The target is the FDX-ACB domain of the phenylalanine--tRNA ligase beta subunit from Mycoplasmoides gallisepticum.

Target sequence: DHYQEVTRDITFQLKNEVDFNSFINVINSFNKLSKWEIISIFDATNQIDTNKTYQPTKYTVRCYLKQGDKTYTTKEINQIFDELIDLMKTKQILI

Starting nanobody, numbered sequentially rather than by an antibody scheme: QVQLQESGGGLVQAGGSLRLSCAASGNTSSIRFMGWYRQAPGKEREFVAAISRDGQTIYADSVKGRFTISRDNAKNTVYLQMNSLKPEDTAVYYCASLGGTYWGQGTQVTVSS

Predicted starting complex, target first:
Amino acid sequence: DHYQEVTRDITFQLKNEVDFNSFINVINSFNKLSKWEIISIFDATNQIDTNKTYQPTKYTVRCYLKQGDKTYTTKEINQIFDELIDLMKTKQILI
Amino acid sequence: QVQLQESGGGLVQAGGSLRLSCAASGNTSSIRFMGWYRQAPGKEREFVAAISRDGQTIYADSVKGRFTISRDNAKNTVYLQMNSLKPEDTAVYYCASLGGTYWGQGTQVTVSS
């Protein structure tokens, strides 16, 4: 009874000072998703540096769009995810 | 469908420890990260910790170094070892899939000073 579920994977790095709760709060505030899930986490190899070199962890998140009354066009889908990325940048959580 | 059942909550003095368990049943193959959220009275629900089937972990900054999440894949069970508890950790703790699709009923943790 539902339309085909629309998904898109986004990959990003969080700023080192950002608590993961901040990411959770931002993505949950984006009301066009029905759900999301982390599908991978990647830790980069250390740099040649003295003591406290950290590489930002990369997260890949699968985002599922809420069902609407119609099938989304590709343009509409792209605009929705541009909006999500812009929100995360505005909240200063992405590198 | 998926059912999540928490256990292990209770009353403990500050500095003490508790271990929460979350047993998952049903069609759990779609849950990549399972873990814990908490909600104190009058506050918004907040993320605590999560663990993947492969053992990757994510922690909120407020609990890093004090809480340890682990899992037993054979039992479909996730554990939260909570050490060095503070009154600020008082909350209802919910087992949940990380994205919020499935939720347990919650278990009360109360840390007295």
């Amino acid at each position: 009874d539902h339309y085909q579920e629309v998904t898109r994977d986004i990959t990003f790095q969080l700023k080192n000072e950002v608590d993961f709760n901040s990411f959770i709060n931002v993505i949950n505030s984006f009301n066009k998703l029905s759900k999301w899930e982390i599908i991978s986490i990647f830790d980069a190899t250390n740099q040649i540096d003295t003591n406290k070199t950290y590489q930002p962890t990369k997260y890949t998140v699968r985002c599922y769009l809420k069902q609407g009354d119609k099938t989304y066009t590709t343009k509409e889908i792209n605009q929705i995810f541009d909006e999500l990325i812009d929100l995360m940048k505005t909240k200063q959580i992405l590198i | 469908q998926v059912q999540l059942q928490e256990s292990g909550g209770g009353l403990v003095q500050a500095g003490g420890s508790l271990r929460l368990s979350c047993a998952a049943s049903g069609n759990t193959s779609s849950i990549r990260f399972m873990g814990w959220y908490r909600q104190a009275p009058g506050k918004e629900r907040e993320f605590v910790a999560a663990i993947s089937r492969d053992g990757q972990t994510i922690y909120a900054d407020s609990v890093k170094g004090r809480f340890t999440i682990s899992r037993d894949n054979a039992k479909n069970t996730v554990y939260l070892q909570m050490n060095s508890l503070k009154p600020e950790d008082t909350a209802v703790y919910y087992c949940a899939s990380l994205g919020g699709t499935y939720w347990g009923q919650g278990t009360q943790v109360t840390v007295s000073s």

All structures and binding effects here are model predictions, not experimental measurements.

## Design 1: Arg32

Q: The binder's Arg32, in CDR1, forms a salt bridge with target Glu37 and rests on Ile39, but lies near the target's positive Arg62. Would changing Arg32 to Pro give better or worse binding than the starting reference?

A: Better, by prediction, so this becomes the reference. Proline keeps the Ile39 contact and gives up the salt bridge. Removing the repulsion from Arg62, and perhaps stiffening the loop, may more than repay that loss.

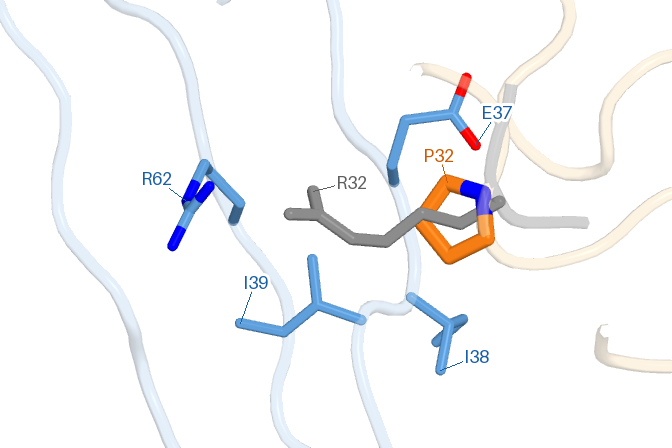
Arg32 to Pro beside target Glu37, Ile39 and Arg62, with the old side chain gray, the new one orange and target residues blue. Here and below, any dashes link polar atoms that lie close in one sampled model; the description keeps to bonds found in a majority of the models.

## Design 2: Thr57 and Gly99

Q: Thr57 in CDR2 grazes target Ile41, and Gly99 in CDR3 brushes Trp36 and Glu37. Would a variant with Thr57 to Val and Gly99 to Ile outcompete the reference?

A: No, it is predicted to lose badly. Val57 finds no lasting contact. Ile99 lies against target Trp36, but the binder's Leu98 loses target Phe20. A bulky side chain at 99 may displace its neighbour, though the two substitutions cannot be separated.

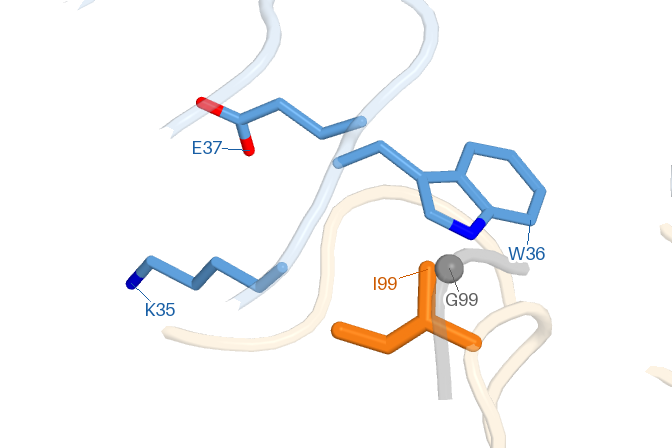
Gly99 to Ile with target Lys35, Trp36 and Glu37.

## Design 3: Tyr59 and Leu98

Q: The binder's Tyr59, in CDR2, skims target Phe20, while Leu98 in CDR3 sits against Phe20, Trp36 and Ile38. Does Tyr59 to Ile with Leu98 to Phe help or harm binding?

A: It harms predicted binding severely. Ile59 has no stable contact, and Phe98 keeps Phe20 and Ile38 but loses Trp36. The binder's Phe33 now meets target Ser40 and its Ser97 hydrogen-bonds to Glu37, evidently without compensating. The ring may fit poorly at 98, or losing the tyrosine may matter.

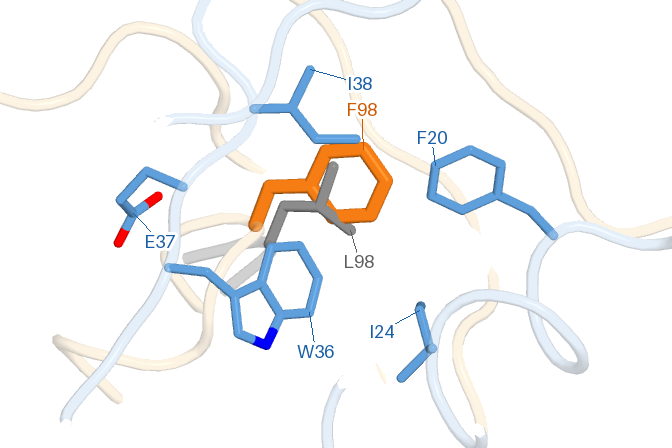
Leu98 to Phe with target Phe20, Trp36 and Ile38.

## Design 4: Phe33 and Leu98

Q: Phe33 in CDR1 covers target Ile38 and Ile41, and Leu98 meets Phe20, Trp36 and Ile38. If I change Phe33 to Thr and Leu98 to Met, does binding go down?

A: No, it is predicted to hold steady, and the reference stays. Thr33 touches Ile38 and hydrogen-bonds to its backbone, but loses Ile41. Met98 loses Phe20 and adds a backbone hydrogen bond to Glu37. The binder's Ser97 and Gly99 gain hydrogen bonds to target Glu37 and Trp36, and its Ile58 reaches target Tyr59, while Gln56 loses its bond to Ile41. New bonds along the target's strand may offset the lost packing.

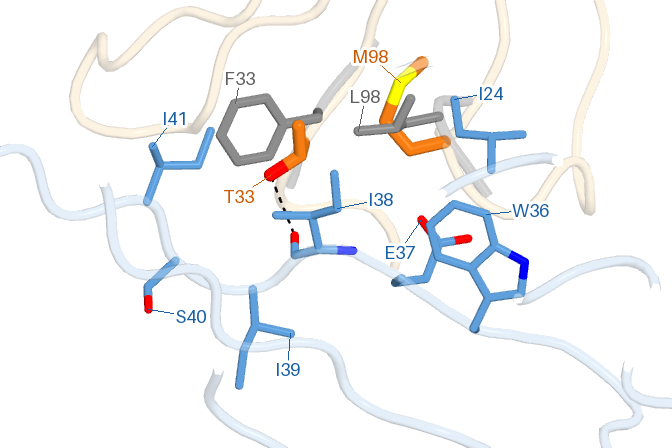
Leu98 to Met and Phe33 to Thr with target Trp36, Glu37, Ile38 and Ile41.

## Design 5: Pro32 and Gly99

Q: Pro32 rests on target Ile39, and Gly99 lightly touches Trp36 and Glu37. What does Pro32 to Leu with Gly99 to Arg do to the strength of the complex?

A: It greatly weakens the modelled complex. No reliable binding arrangement emerges, so contacts cannot explain the result. Either larger side chain could crowd the target's strand.

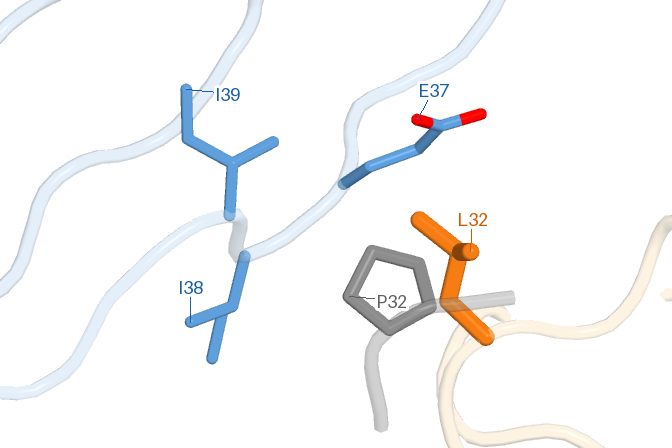
Pro32 to Leu with target Glu37, Ile38 and Ile39.

## Design 6: Gln56 and Thr101

Q: Gln56 in CDR2 touches target Ile41 and hydrogen-bonds to its backbone, while Thr101 in CDR3 grazes Lys35 and Glu37. Imagine changing only Gln56 to Asp and Thr101 to Glu. How would affinity compare?

A: Predicted affinity is higher, and both substitutions enter the reference. Glu101 forms a salt bridge with target Lys35. Asp56 keeps touching Ile41 without the hydrogen bond, and the binder's Ile58 gains target Tyr59. The new charge pair is a plausible reason, although neither substitution is tested alone.

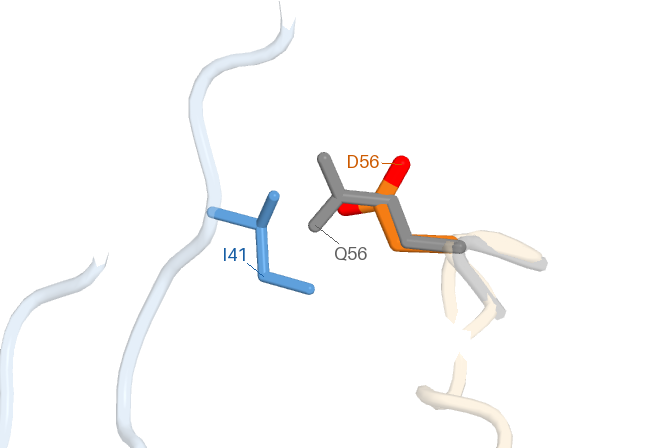
Gln56 to Asp beside target Ile41.

## Design 7: Phe33 and Ile58

Q: Phe33 contacts target Ile38 and Ile41, and Ile58 in CDR2 nestles against target Phe20, Ile41 and Tyr59. Would Phe33 to Leu with Ile58 to Trp bind better or worse than the reference?

A: Much worse, according to the model, which cannot place this variant with confidence. Tryptophan may be too large for the space at 58, and leucine may cover less of the strand, but there are no contacts to confirm either idea.

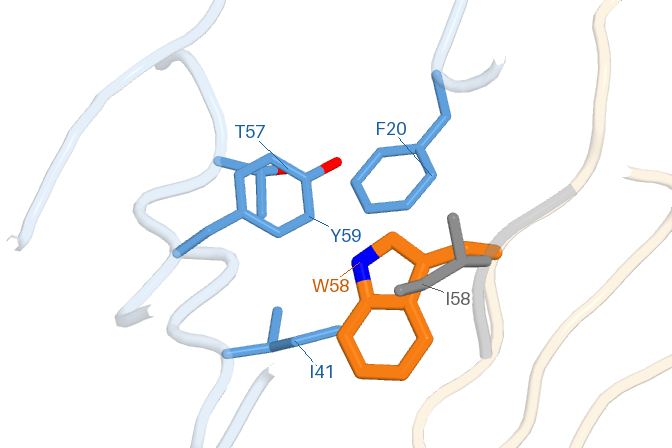
Ile58 to Trp, laid onto the earlier design's pose, with target Phe20, Ile41 and Tyr59.

## Design 8: Ser97

Q: Ser97 in CDR3 has no persistent contact with the target. Would Ser97 to Asn outcompete the reference?

A: Plausibly not; they are predicted to be evenly matched, so serine stays. Asn97 also stays clear of the target, which probably explains the small effect. The binder's Asp56 loses target Ile41 at no evident cost.

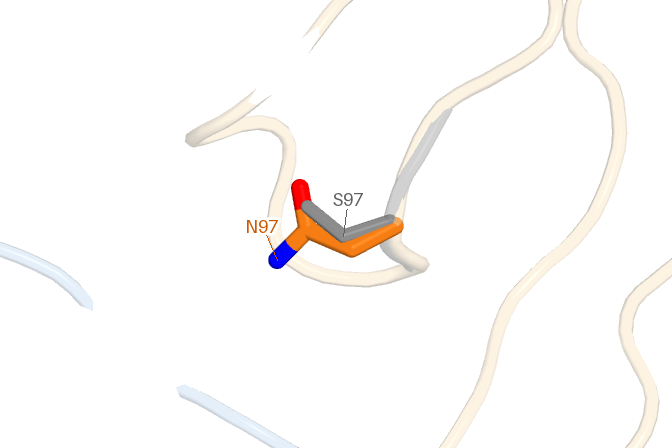
Ser97 to Asn, with no target residue near enough to draw.

## Design 9: Pro32 and Phe33

Q: In the current reference, Pro32 lies against target Glu37 and Ile39, and Phe33 against Ile38 and Ile41. Does Pro32 to His with Phe33 to Asp help or harm?

A: It harms predicted binding. His32 hydrogen-bonds to Glu37, and Asp33 touches Glu37 and Ile38 and bonds to the Ile38 backbone, but they abandon Ile39 and Ile41. The binder seems to shift. Its Ser52 picks up target Ile38 and its Leu98 bonds to Asn28, while its framework loosens from the target's helix: Tyr37 loses Ile24, and Phe47 trades Phe20 and a backbone bond to Asn21 for simple contact with Asn21. The polar gains apparently fall short of the lost hydrophobic packing.

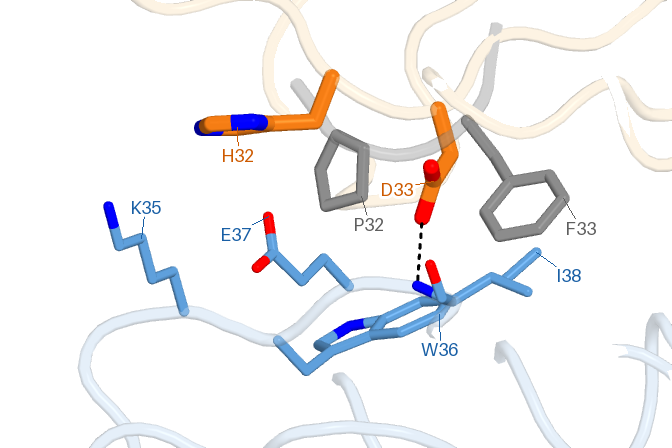
Phe33 to Asp and Pro32 to His with target Glu37 and Ile38, the old binder laid onto the new pose.

## Design 10: Ser30 and Pro32

Q: Ser30 in CDR1 just reaches target Glu37, and Pro32 contacts Glu37 and Ile39. If I change Ser30 to Lys and Pro32 to Asp, does binding go down?

A: Yes, the prediction drops sharply. Lys30 forms no salt bridge, and Asp32 has no lasting contact. The binder's Asp56, Ile58 and Leu98 lose target Ile41, Tyr59 and Phe20, respectively. Aspartate may be repelled by Glu37 and is a poor partner for the nonpolar Ile39.

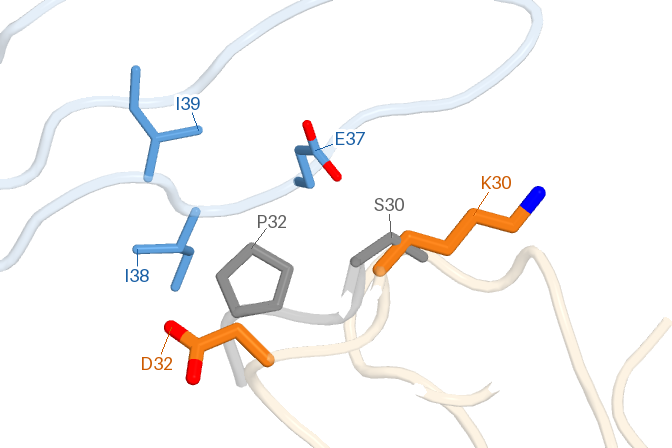
Pro32 to Asp and Ser30 to Lys with target Glu37 and Ile39.

## Design 11: Ile58 and Glu101

Q: Ile58 meets target Phe20, Ile41 and Tyr59, and Glu101 pairs with Lys35. What does Ile58 to Ser with Glu101 to Asp do to the complex?

A: It is predicted to weaken it greatly, and no dependable structure results. Serine would remove hydrophobic bulk, and the shorter aspartate might not reach Lys35. Either could be responsible.

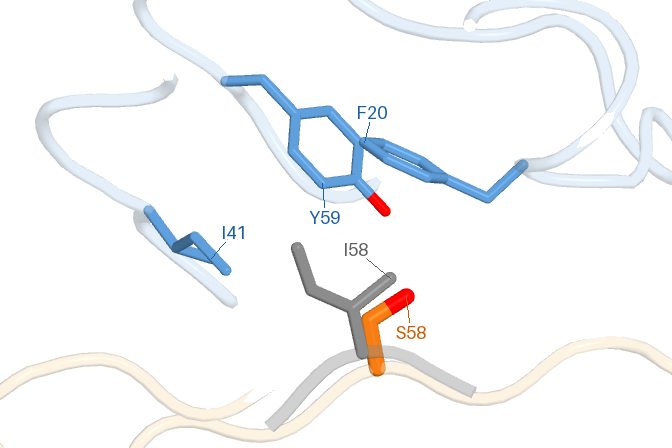
Ile58 to Ser, laid onto the earlier design's pose, with target Phe20, Ile41 and Tyr59.

## Design 12: Pro32 and Thr57

Q: Pro32 sits on target Glu37 and Ile39, and the binder's Thr57 grazes Ile41. Imagine a version differing only by Pro32 to Arg and Thr57 to Ile. How would its affinity compare?

A: Its computed affinity is far lower. Arg32 only skims Glu37, Ile38 and Ile39, without its original salt bridge. Ile57 makes no stable contact, and the binder's Ile58 loses target Tyr59. Design 1 makes arginine the likelier cause.

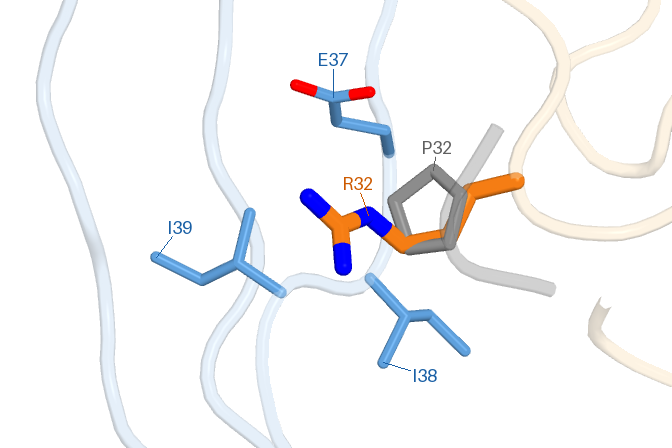
Pro32 to Arg with target Glu37, Ile38 and Ile39.

## Design 13: Pro32 and Asp56

Q: Pro32 touches target Glu37 and Ile39, and Asp56 touches Ile41. Would Pro32 to Phe with Asp56 to Trp bind better or worse than the reference?

A: Far worse, by prediction. The model settles on no convincing arrangement. Two large rings may crowd the target's strand, though no contacts are available to show it.

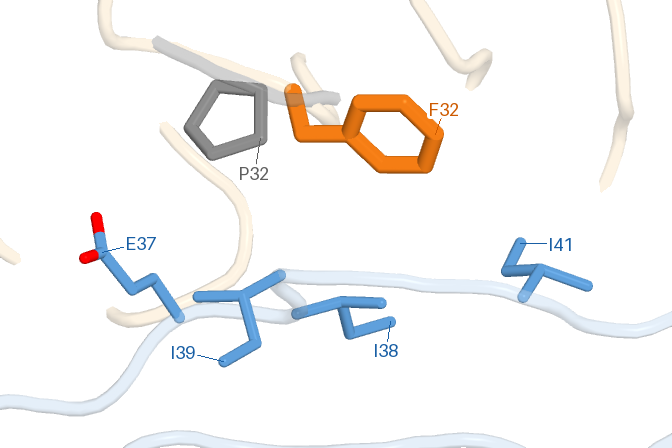
Pro32 to Phe with target Glu37, Ile39 and Ile41.

## Design 14: Thr28 and Phe33

Q: Thr28 in CDR1 makes no regular target contact, while Phe33 lies across Ile38 and Ile41. Would Thr28 to Ile with Phe33 to Tyr outcompete the reference?

A: No, it is expected to lose heavily, and its placement is uncertain. Tyrosine's hydroxyl may sit badly among the target's isoleucines, or Ile28 may disturb the loop.

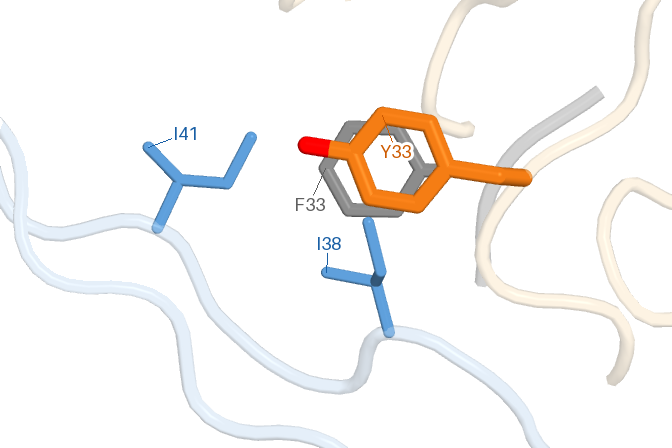
Phe33 to Tyr with target Ile38 and Ile41.

## Design 15: Pro32 and Gly99

Q: Pro32 contacts target Glu37 and Ile39, and Gly99 brushes Trp36. Does Pro32 to Phe with Gly99 to Ser help or harm?

A: It harms modelled binding. Phe32 keeps Ile39 but loses Glu37, while Ser99 touches Trp36 and hydrogen-bonds to its backbone. The contacts do not clearly explain the decline; the loops may depend on the backbone shapes that proline and glycine allow.

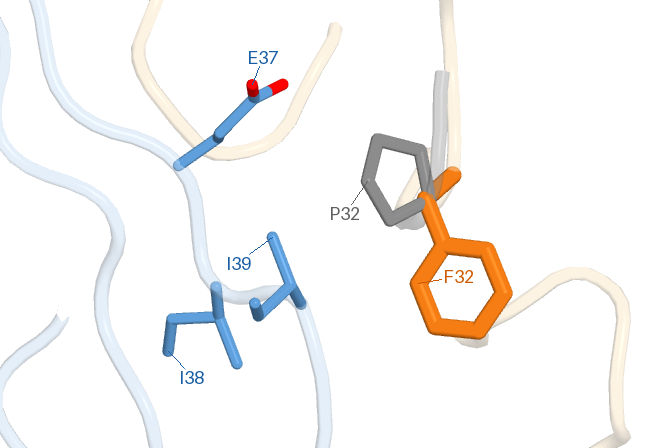
Pro32 to Phe with target Glu37, Ile38 and Ile39.

## Design 16: Thr57 and Leu98

Q: The binder's Thr57 grazes target Ile41, and Leu98 lies against Phe20, Trp36 and Ile38. If I change Thr57 to Ile and Leu98 to Val, does binding go down?

A: No, predicted binding goes up, and this becomes the reference. Ile57 still only grazes Ile41. Val98 keeps all of leucine's partners, and both it and Gly99 gain backbone hydrogen bonds to target Glu37. Phe33 extends to target Ile39 and Ser40, while Pro32 loses Glu37. The smaller valine may let CDR3 settle closer to the strand, though Ile57 could also contribute.

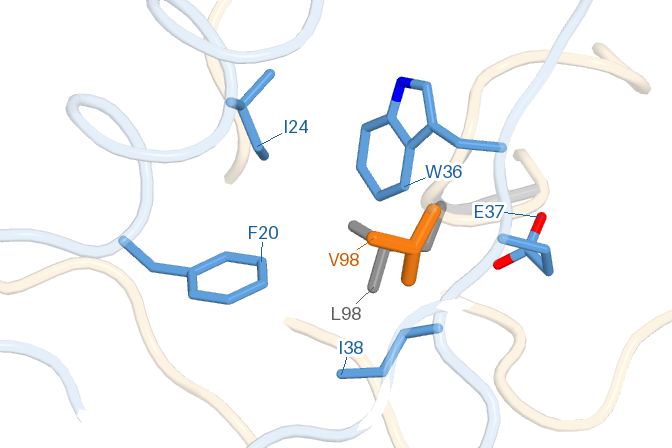
Leu98 to Val with target Phe20, Trp36, Glu37 and Ile38.

## Design 17: Val98

Q: Val98 touches target Phe20, Trp36 and Ile38 and makes a backbone hydrogen bond to Glu37. What does Val98 to Ile do to the complex?

A: It weakens it in the prediction, so valine stays. Ile98 retains only Ile38, and the backbone bonds from positions 98 and 99 to Glu37 disappear. Since leucine reached the same hydrophobic partners as valine, shape probably matters as well as size: isoleucine's extra carbon on a branched base may hold the loop away.

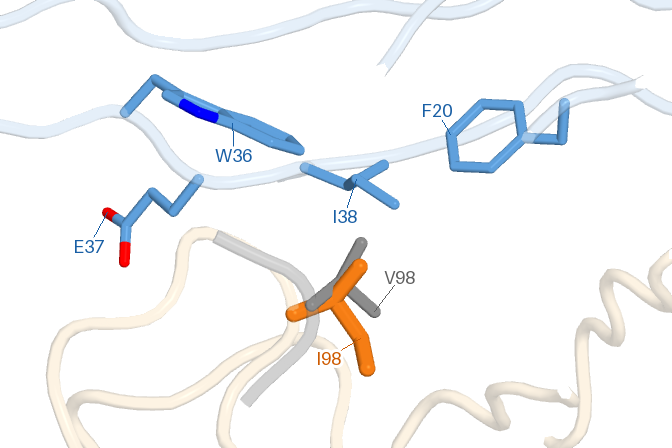
Val98 to Ile with target Phe20, Trp36, Glu37 and Ile38.

## Design 18: Ser97 and Gly100

Q: Ser97 and Gly100 in CDR3 each lightly touch target Glu37. Imagine changing only Ser97 to Thr and Gly100 to Ala. How would affinity compare?

A: Predicted affinity is roughly unchanged, and neither substitution is kept. Both new residues still just brush Glu37, suggesting room for an extra methyl group but little to gain from it.

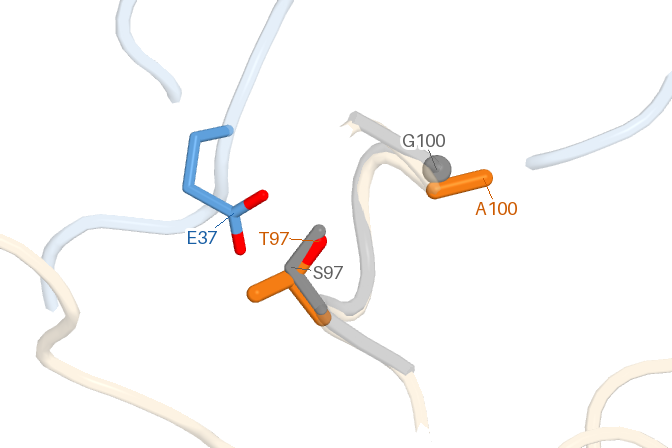
Ser97 to Thr and Gly100 to Ala beside target Glu37.

## Design 19: Ile58

Q: Ile58 now rests on target Phe20 and Ile41. Would Ile58 to Leu bind better or worse than the reference?

A: Neither; the prediction is about the same, so isoleucine stays. Leu58 keeps both partners and adds target Tyr59. A medium-sized aliphatic side chain of either shape seems to suffice.

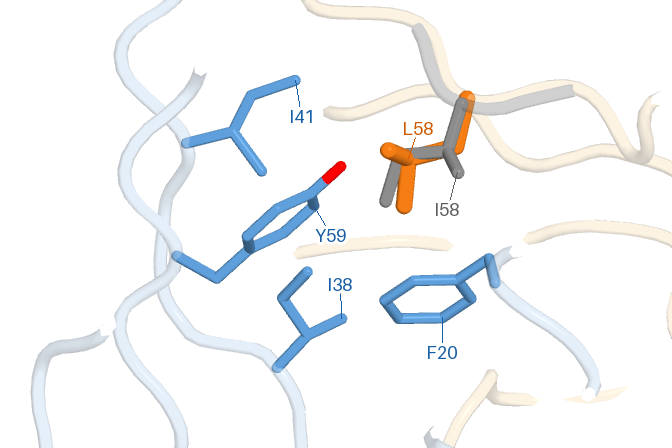
Ile58 to Leu with target Phe20, Ile41 and Tyr59.

## What this target wants from a binder

Design 16 is the best overall, with a confidently modelled interface and far better predicted binding than the start. It carries Arg32 to Pro, Gln56 to Asp, Thr57 to Ile, Leu98 to Val and Thr101 to Glu.

Final sequence: QVQLQESGGGLVQAGGSLRLSCAASGNTSSIPFMGWYRQAPGKEREFVAAISRDGDIIYADSVKGRFTISRDNAKNTVYLQMNSLKPEDTAVYYCASVGGEYWGQGTQVTVSS

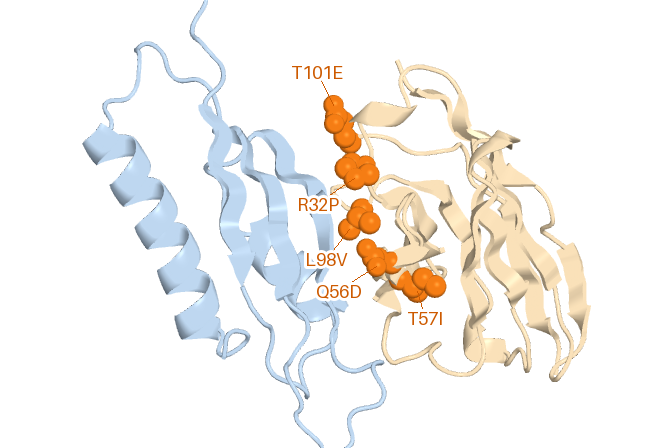
The final complex, with the target pale blue, the binder pale orange and side chains that differ from the start as orange spheres.

The predictions favor closely fitted hydrophobic side chains over the target's helix residues Phe20 and Ile24 and its strand from Trp36 to Ile41. On the binder, that means proline at 32 against Ile39, phenylalanine at 33 along Ile38 to Ile41, isoleucine or leucine at 58 against Phe20 and Ile41, and valine at 98 against Phe20, Trp36 and Ile38. The framework's Tyr37 and Phe47 cover the helix and its Asp61 makes a backbone bond to target Asp19, though none of these was varied.

The favored polar contacts are backbone hydrogen bonds from the binder's Val98 and Gly99 to target Glu37, and a salt bridge from Glu101 to target Lys35. Binder positions 97 and 100 appear to tolerate small changes.

The predictions argue most directly against arginine at 32 and isoleucine at 98. Evidence from paired substitutions also cautions against other replacements for Pro32, any side chain at 99, a ring at 98, and very large or small polar residues at 58. Replacing Phe33 never improves the prediction, and breaks even only as threonine alongside Met98.